# Reading the interface between a nanobody and a Prevotella DUF4248 protein

Target sequence: MKNLEIRIYGKRELARLYFPKTKTEKGALNNLKLWIKGNTELTEALLACGRAKCAQRYFPEEVTLIIYYLGEP

Starting nanobody (VHH): EVQLVESGGGTVQPGGSLRLSCEVSGTSFSIYGMGWDRQAPGKQRELVATIPRSGNTNYADSVKGRFAISRDKDKNTVYLEMNNLKPEDTAVYYCDVLVRYRSTGRFAISWGQGTQVTVSS

This is the structural model for those sequences.
């Protein structure tokens, strides 16, 4: 029943949810980025979003895709 | 609007089998993935199986070797074959679909209303 709220997340904010044991936010973000890049279908879906680049945030649609392909944190 | 129609649930004895079906209907969207979730009483909803556009299926560890997900691309229908059912498989099973609407380009996940599966001796 508890599901991640679909909203804008800071990329580091979301990464900390996925990797709570990683000591730094930068380390958690790197882990999340590697996981995303390893999922070809997620990567393709994120490109298909057509979203203007934002270095610091995932928009709700991107969060939807991430949780679908990687599962909830 | 995405409409999902689930069927195939019911009550079976331990060791039994069921086949769930979910037909996805509606217009003006592309399907990016289909799957099944379940929620047992007092538990969080959990992912059971997914089948993305590539066809590379994924399963929860608890059902590997016993459940098989498949889809019929011509009918936008996803199936879950459940074999060697155990009491811990008792749950409401929800079909899910990841879609992208053609008019807006937006992605969304839709769930069905759920179908009850009960495994009891």
């Amino acid at each position: 029943m508890k599901n991640l709220e679909i909203r804008i997340y800071g990329k580091r904010e979301l990464a900390r949810l996925y990797f709570p044991k990683t000591k730094t936010e930068k380390g958690a973000l790197n882990n999340l980025k590697l996981w995303i890049k390893g999922n070809t279908e997620l990567t393709e879906a994120l490109l298909a979003c057509g979203r203007a680049k934002c270095a610091q945030r995932y928009f709700p649609e991107e969060v939807t895709l991430i949780i679908y392909y990687l599962g909830e944190p | 609007e995405v409409q999902l129609v689930e069927s195939g649930g019911g009550t079976v004895q331990p060791g039994g089998s069921l086949r769930l079906s979910c037909e996805v209907s509606g217009t003006s969207f592309s399907i990016y993935g289909m799957g099944w979730d379940r929620q047992a009483p007092g538990k969080q909803r959990e992912l059971v199986a997914t089948i993305p556009r590539s066809g590379n299926t994924n399963y929860a560890d608890s059902v590997k070797g016993r459940f098989a997900i498949s889809r019929d691309k011509d009918k936008n229908t996803v199936y879950l074959e459940m074999n060697n059912l155990k009491p811990e498989d008792t749950a409401v099973y929800y079909c899910d679909v990841l879609v992208r609407y053609r008019s807006t380009g937006r992605f969304a996940i839709s769930w069905g209303q759920g179908t009850q599966v009960t495994v009891s001796s």

The target is a DUF4248 domain-containing protein from an unclassified Prevotella, and the site is mostly helical. All structures and binding effects here are computed, not measured. Numbering is sequential along each chain, with no antibody scheme.

At the start, target Tyr68 hydrogen-bonds to binder Asp96 and to the backbone of CDR1 residues Gly33 and Met34. CDR2 meets target Glu41. In CDR3, Leu98 rests on target Leu65, Tyr68 and Tyr69, while Phe107 covers target Ala45, Ala48, Cys49, Glu61 and Leu65. Every replacement is in the binder and is made on the best design so far.

## CDR3 and the Glu41 edge

Making p.Ile109Gly yields a binder predicted to grip the target less firmly than the starting design. Ile109 lies against target Thr64 and Tyr68, and the glycine variant cannot be placed reliably. Removing the side chain probably costs hydrophobic contact and loosens CDR3.

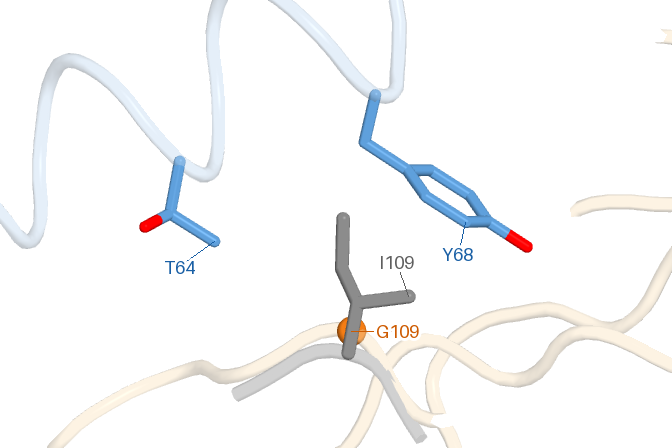
The p.Ile109Gly variant is overlaid on the earlier pose, with the old side chain gray, the new residue orange, and target Thr64 and Tyr68 blue. Each close-up shows one of several predicted models, with close polar atoms joined by dashes; the text follows the consensus of the predictions, so the two can differ.

The p.Tyr32Phe + p.Ser54Thr variant seems, by prediction, to bind less strongly than the starting design. Binder Tyr32 only grazes target Ala45 and Tyr69, while Ser54 hydrogen-bonds to target Glu41. No dependable pose emerges, so neither the lost hydroxyl nor the added methyl can be singled out.

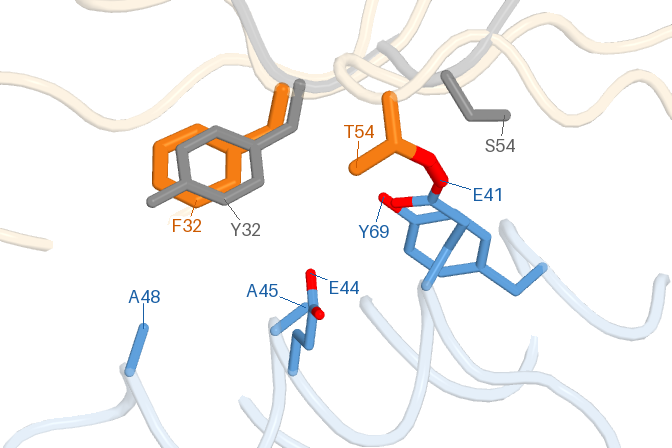
Here p.Tyr32Phe + p.Ser54Thr appears with target Glu41, Ala45 and Tyr69.

Once p.Arg100Phe + p.Gly105Lys is made, the modelled interaction is undermined. Binder Arg100 leans on target Ala48 and hydrogen-bonds to its backbone, while Gly105 just brushes target Glu61. A phenyl ring cannot make that bond, a possible cause, though the new geometry is uncertain.

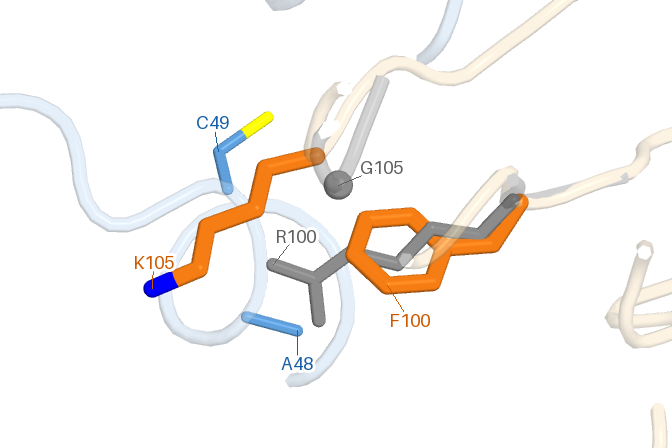
Target Ala48 and Cys49 are drawn with p.Arg100Phe + p.Gly105Lys.

For p.Arg106Leu, predicted binding is probably indistinguishable from the starting design, which stays in place. Arg106 hardly reaches target Glu61 at this stage, so there may be little to lose. The leucine variant has no trustworthy pose.

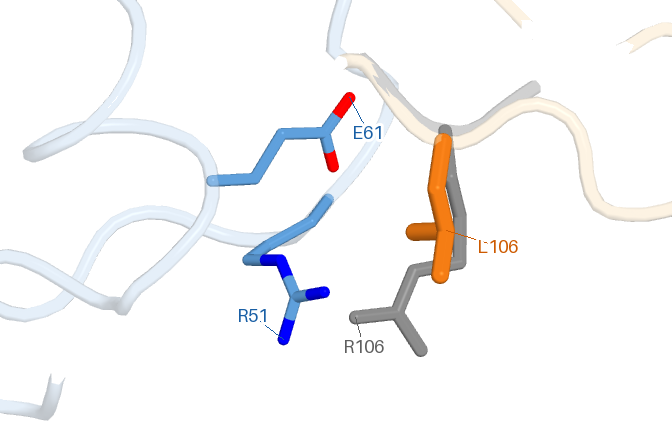
This view shows p.Arg106Leu with target Arg51 and Glu61.

The binder bearing p.Arg100Phe alone is predicted to engage the target less tightly than the starting design. Its placement is unresolved, but losing the hydrogen bond to target Ala48 is a plausible reason. This replacement could therefore account for the earlier pair's setback.

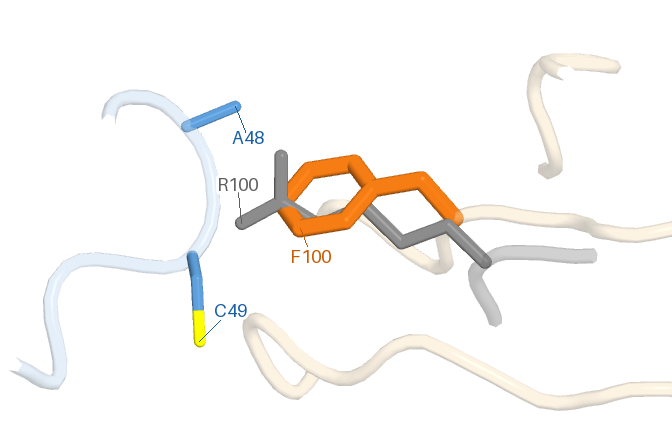
The single replacement p.Arg100Phe is shown with target Ala48 and Cys49.

With p.Pro52Arg, the binder is expected to hold the target about as firmly, and the replacement is not kept. Pro52 touches target Glu41; arginine adds a salt bridge there and reaches target Tyr69, while binder Ile109 picks up target Ile67. However, binder Ser54 and Phe107 lose packing against target Glu41 and Ala45, respectively, which may cancel the gains.

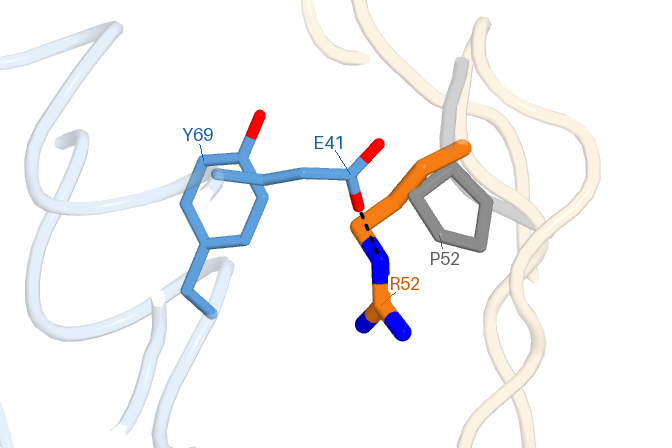
Target Glu41 and Tyr69 accompany p.Pro52Arg.

Making p.Gly105Lys + p.Ile109Val yields a binder predicted to grip more firmly, and it becomes the best design so far. Lys105, like the glycine, only skims target Glu61. Val109 keeps the contact with target Tyr68 that isoleucine made but gives up Thr64. These contacts do not explain the gain.

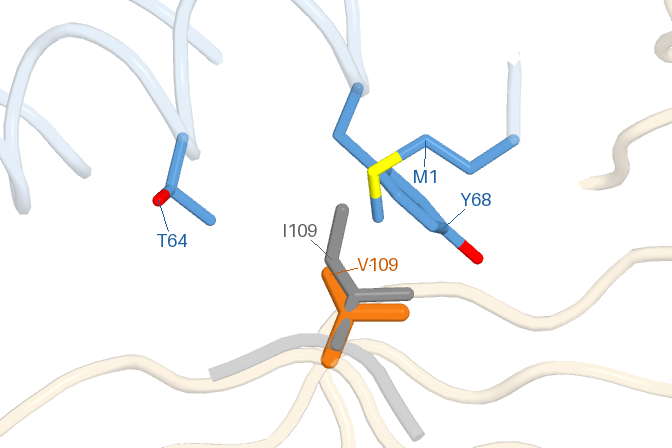
The p.Ile109Val replacement is shown with target Met1, Thr64 and Tyr68.

The p.Tyr32Ser + p.Phe107Tyr variant appears in the computation to bind less strongly than the best design so far. Position 32 stays at the fringe of target Tyr69. Tyr107 loses phenylalanine's contacts with target Ala48 and Cys49, although binder Arg106 gains a salt bridge to target Glu61. The added hydroxyl may suit this largely nonpolar patch poorly, but Ser32 could also contribute.

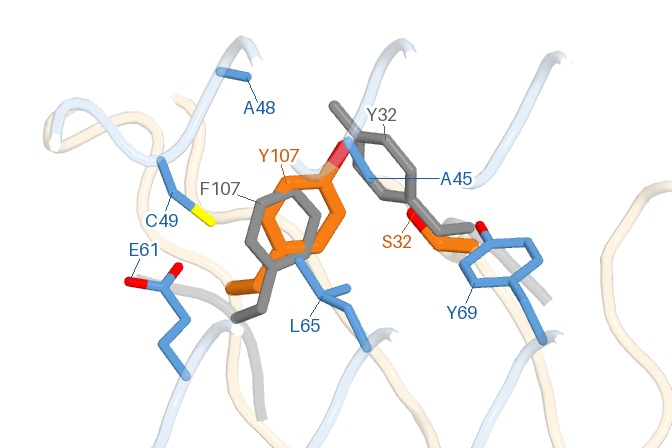
Here p.Tyr32Ser + p.Phe107Tyr appears with target Ala48, Cys49, Glu61 and Tyr69.

## CDR1 and the approach to Tyr68

Once p.Tyr32Asp + p.Arg53Tyr is made, the predicted interaction is severely undermined. Beforehand, binder Tyr32 grazes target Tyr69, and the Arg53 backbone hydrogen-bonds to target Glu41. The variant has no reliable pose, but adding a negative charge and removing a positive one near a glutamate may be unfavorable.

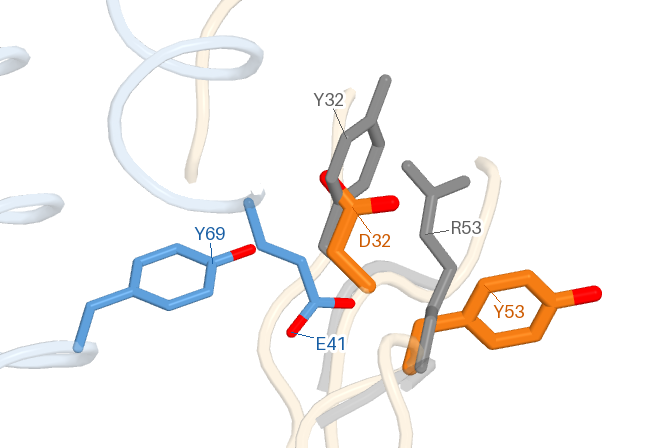
The p.Tyr32Asp + p.Arg53Tyr variant is overlaid on the earlier pose, with target Glu41 and Tyr69.

For p.Gly33Leu, the prediction is much looser binding than the best design so far. The Gly33 backbone hydrogen-bonds to target Tyr68, and with leucine the binder finds no convincing placement. Such a close approach probably leaves no room for a bulky side chain.

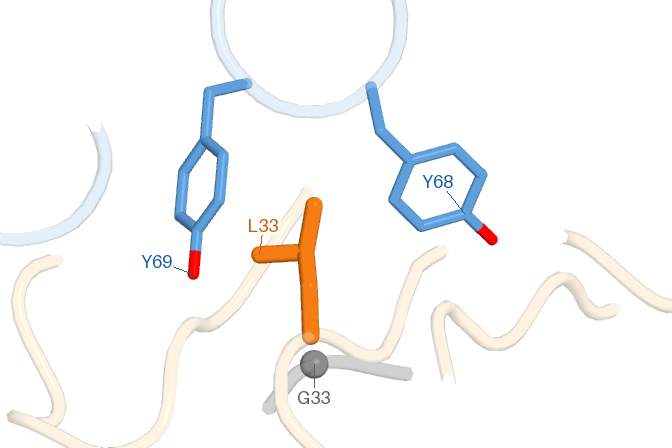
Target Tyr68 and Tyr69 are drawn with p.Gly33Leu.

The binder bearing p.Tyr32Ala + p.Gly33Tyr is predicted to engage far less tightly than the best design so far. What becomes of the light touch on target Tyr69 and the backbone bond to Tyr68 is unclear. Crowding at position 33 would fit the leucine result, although Ala32 may add to the loss.

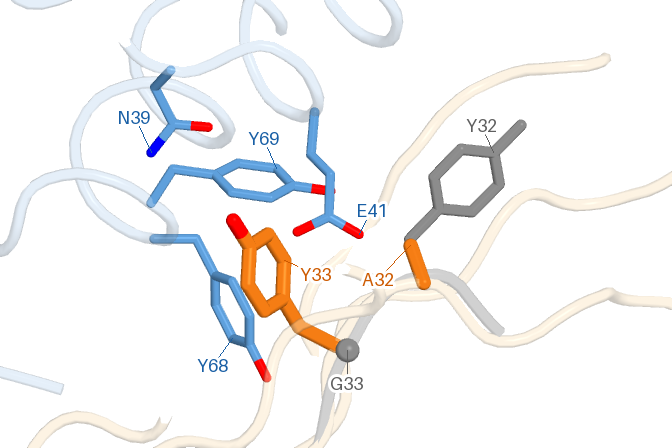
The p.Tyr32Ala + p.Gly33Tyr variant is overlaid on the earlier pose, with target Asn39, Glu41, Tyr68 and Tyr69.

## Around Tyr68 and Tyr69

With p.Thr50His, the binder is expected to hold the target more firmly, and this replacement is carried forward. Thr50 in CDR2 has no lasting target contact, whereas histidine lies against target Tyr68 and Tyr69. Its larger, flat ring plausibly reaches aromatic surface that threonine cannot. Binder framework residue Gln44 also gains a hydrogen bond to the backbone of target Met1.

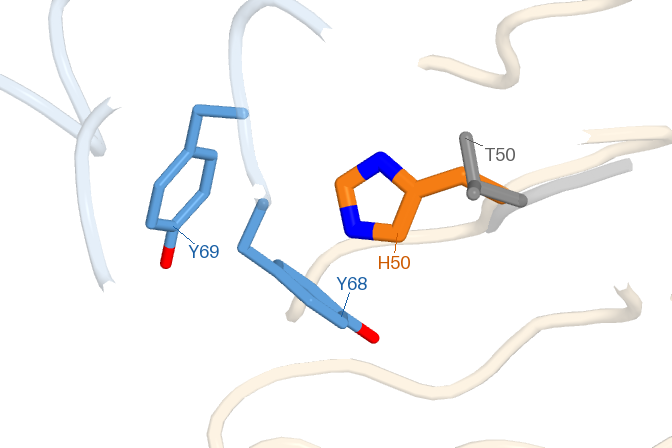
This view shows p.Thr50His with target Tyr68 and Tyr69.

Making p.Met34Ala + p.His50Thr yields a binder predicted to grip far less firmly than the best design so far. Returning to threonine removes the packing on both target tyrosines, and binder Gln44 lets go of target Met1 and Lys2. Ala34 retains the backbone bond to target Tyr68. The size of the drop hints that the Met34 side chain also matters, perhaps by supporting the loop.

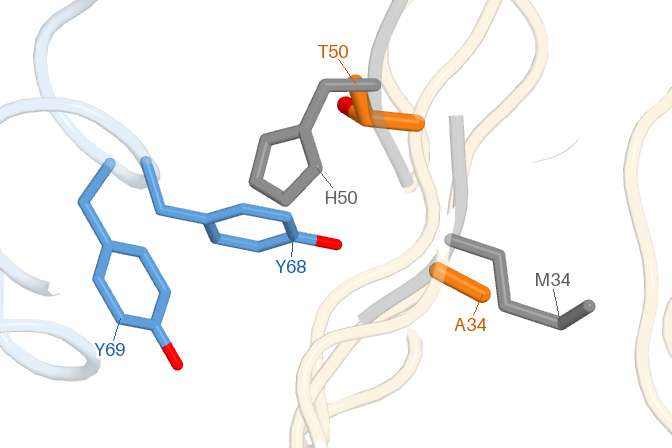
Target Tyr68 and Tyr69 accompany p.Met34Ala + p.His50Thr.

The p.Ser30Asp + p.Pro52Asn variant seems, by prediction, to bind more strongly, and it becomes the best design so far. Position 30 has no persistent target contact before or after. Asn52 keeps proline's contact with target Glu41 and adds Tyr69, while binder Gln44 loses its bond to target Met1. Reaching Tyr69 may help, but Arg52 did so without a net gain, and Asp30 cannot be ruled out.

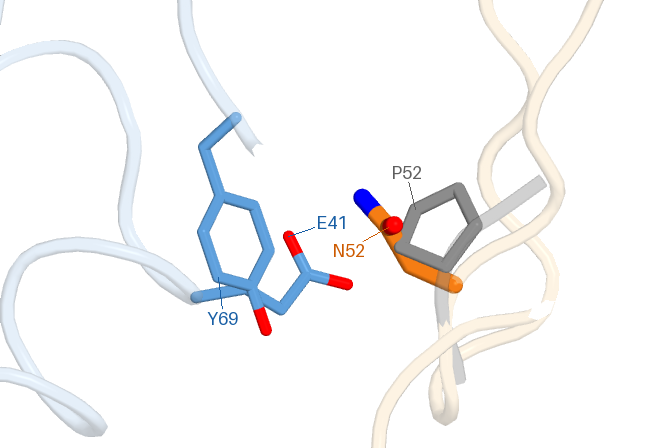
The p.Pro52Asn replacement is shown with target Glu41 and Tyr69.

Once p.Gly33Met + p.Arg106Asp is made, the modelled interaction is greatly weakened, leaving no credible pose. Methionine adds bulk where Gly33 approaches target Tyr68. Binder Arg106 by now forms a salt bridge with target Glu61, despite lying near target Arg51, and aspartate could not keep that bridge. Both replacements may hurt, though bulk at position 33 could be enough.

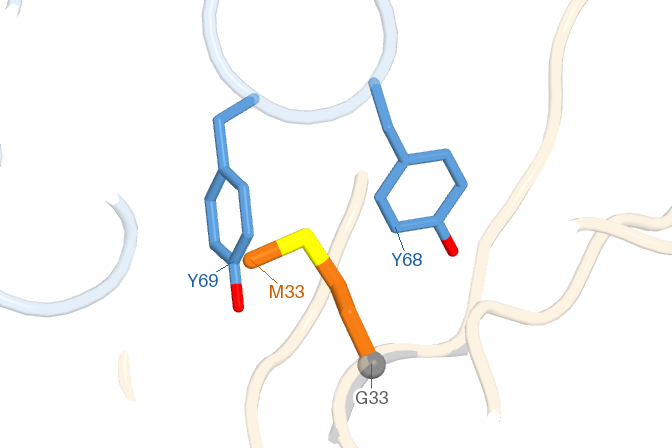
Here p.Gly33Met appears with target Tyr68 and Tyr69.

For p.Asn52Met + p.Ser54Tyr, predicted binding is probably tighter than in the best design so far, and both replacements are kept. Position 52 shifts from target Glu41 and Tyr69 to Tyr68 and Tyr69, a reasonable home for flexible, nonpolar methionine. Tyr54 trades serine's side-chain hydrogen bond to target Glu41 for a backbone bond and packing. The two may complement each other, but their shares cannot be separated.

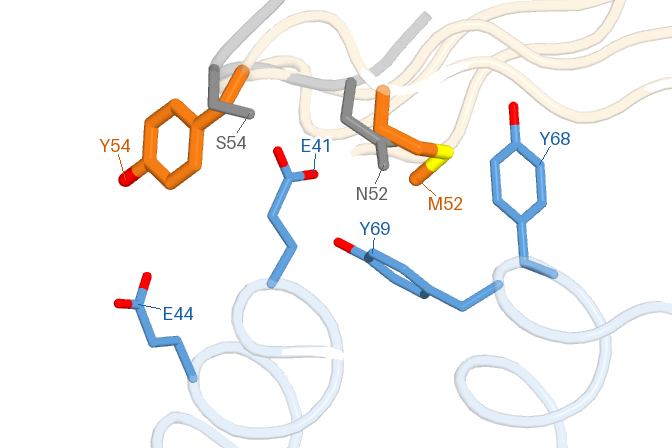
Target Glu41, Glu44, Tyr68 and Tyr69 are drawn with p.Asn52Met + p.Ser54Tyr.

The binder bearing p.Tyr32Lys + p.Asp96Tyr is predicted to engage far less tightly than the best design so far. Binder Tyr32 only brushes target Tyr69, but Asp96 sits against target Tyr68 and hydrogen-bonds to it. A large ring in place of that small acceptor may disrupt the fit, though the pose is uncertain and Lys32 may share responsibility.

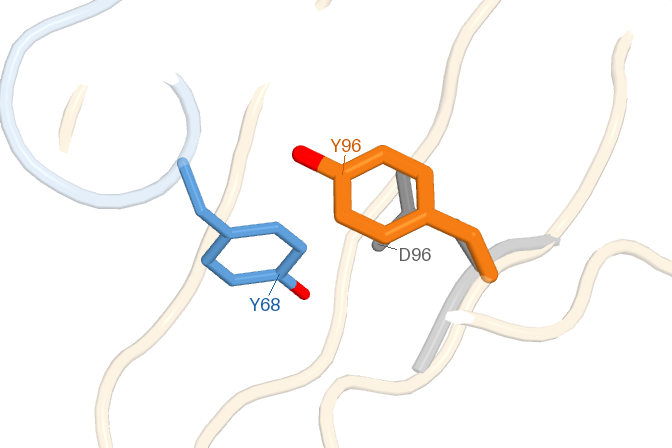
The p.Asp96Tyr replacement is overlaid on the earlier pose, with target Tyr68.

## The whole interface

The best design overall carries p.Ser30Asp + p.Thr50His + p.Pro52Met + p.Ser54Tyr + p.Gly105Lys + p.Ile109Val. It is predicted to bind far better than the starting design, with moderate confidence in the modelled interface.

Final sequence: EVQLVESGGGTVQPGGSLRLSCEVSGTSFDIYGMGWDRQAPGKQRELVAHIMRYGNTNYADSVKGRFAISRDKDKNTVYLEMNNLKPEDTAVYYCDVLVRYRSTKRFAVSWGQGTQVTVSS

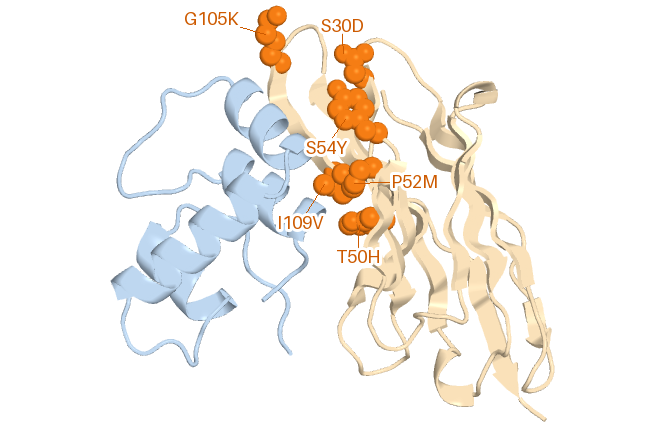
The final complex shows the target in pale blue and the binder in pale orange, with side chains that differ from the start as orange spheres.

The predictions favor a binder that surrounds target Tyr68 and Tyr69. Hydrogen bonds to Tyr68 come from the Gly33 and Met34 backbone, a small acceptor at 96, and His50, whose ring also packs there. Nonpolar Met52, Leu98 and Val109 complete the cover.

On the flanks, they favor Phe107 on the patch around target Ala48 and Leu65, a donor such as Arg100 for the Ala48 backbone, and Tyr54, tested only alongside Met52, against target Glu41. In the final model, binder Arg106 also pairs with target Glu61, and framework Gln44 and Arg45 reach the target's N-terminus.

The clearest things to avoid are bulk at binder position 33, glycine at 109 and phenylalanine at 100. Replacing Tyr32, Met34, Arg53, Asp96 or Phe107 also looks unfavorable, though that evidence comes only from paired replacements.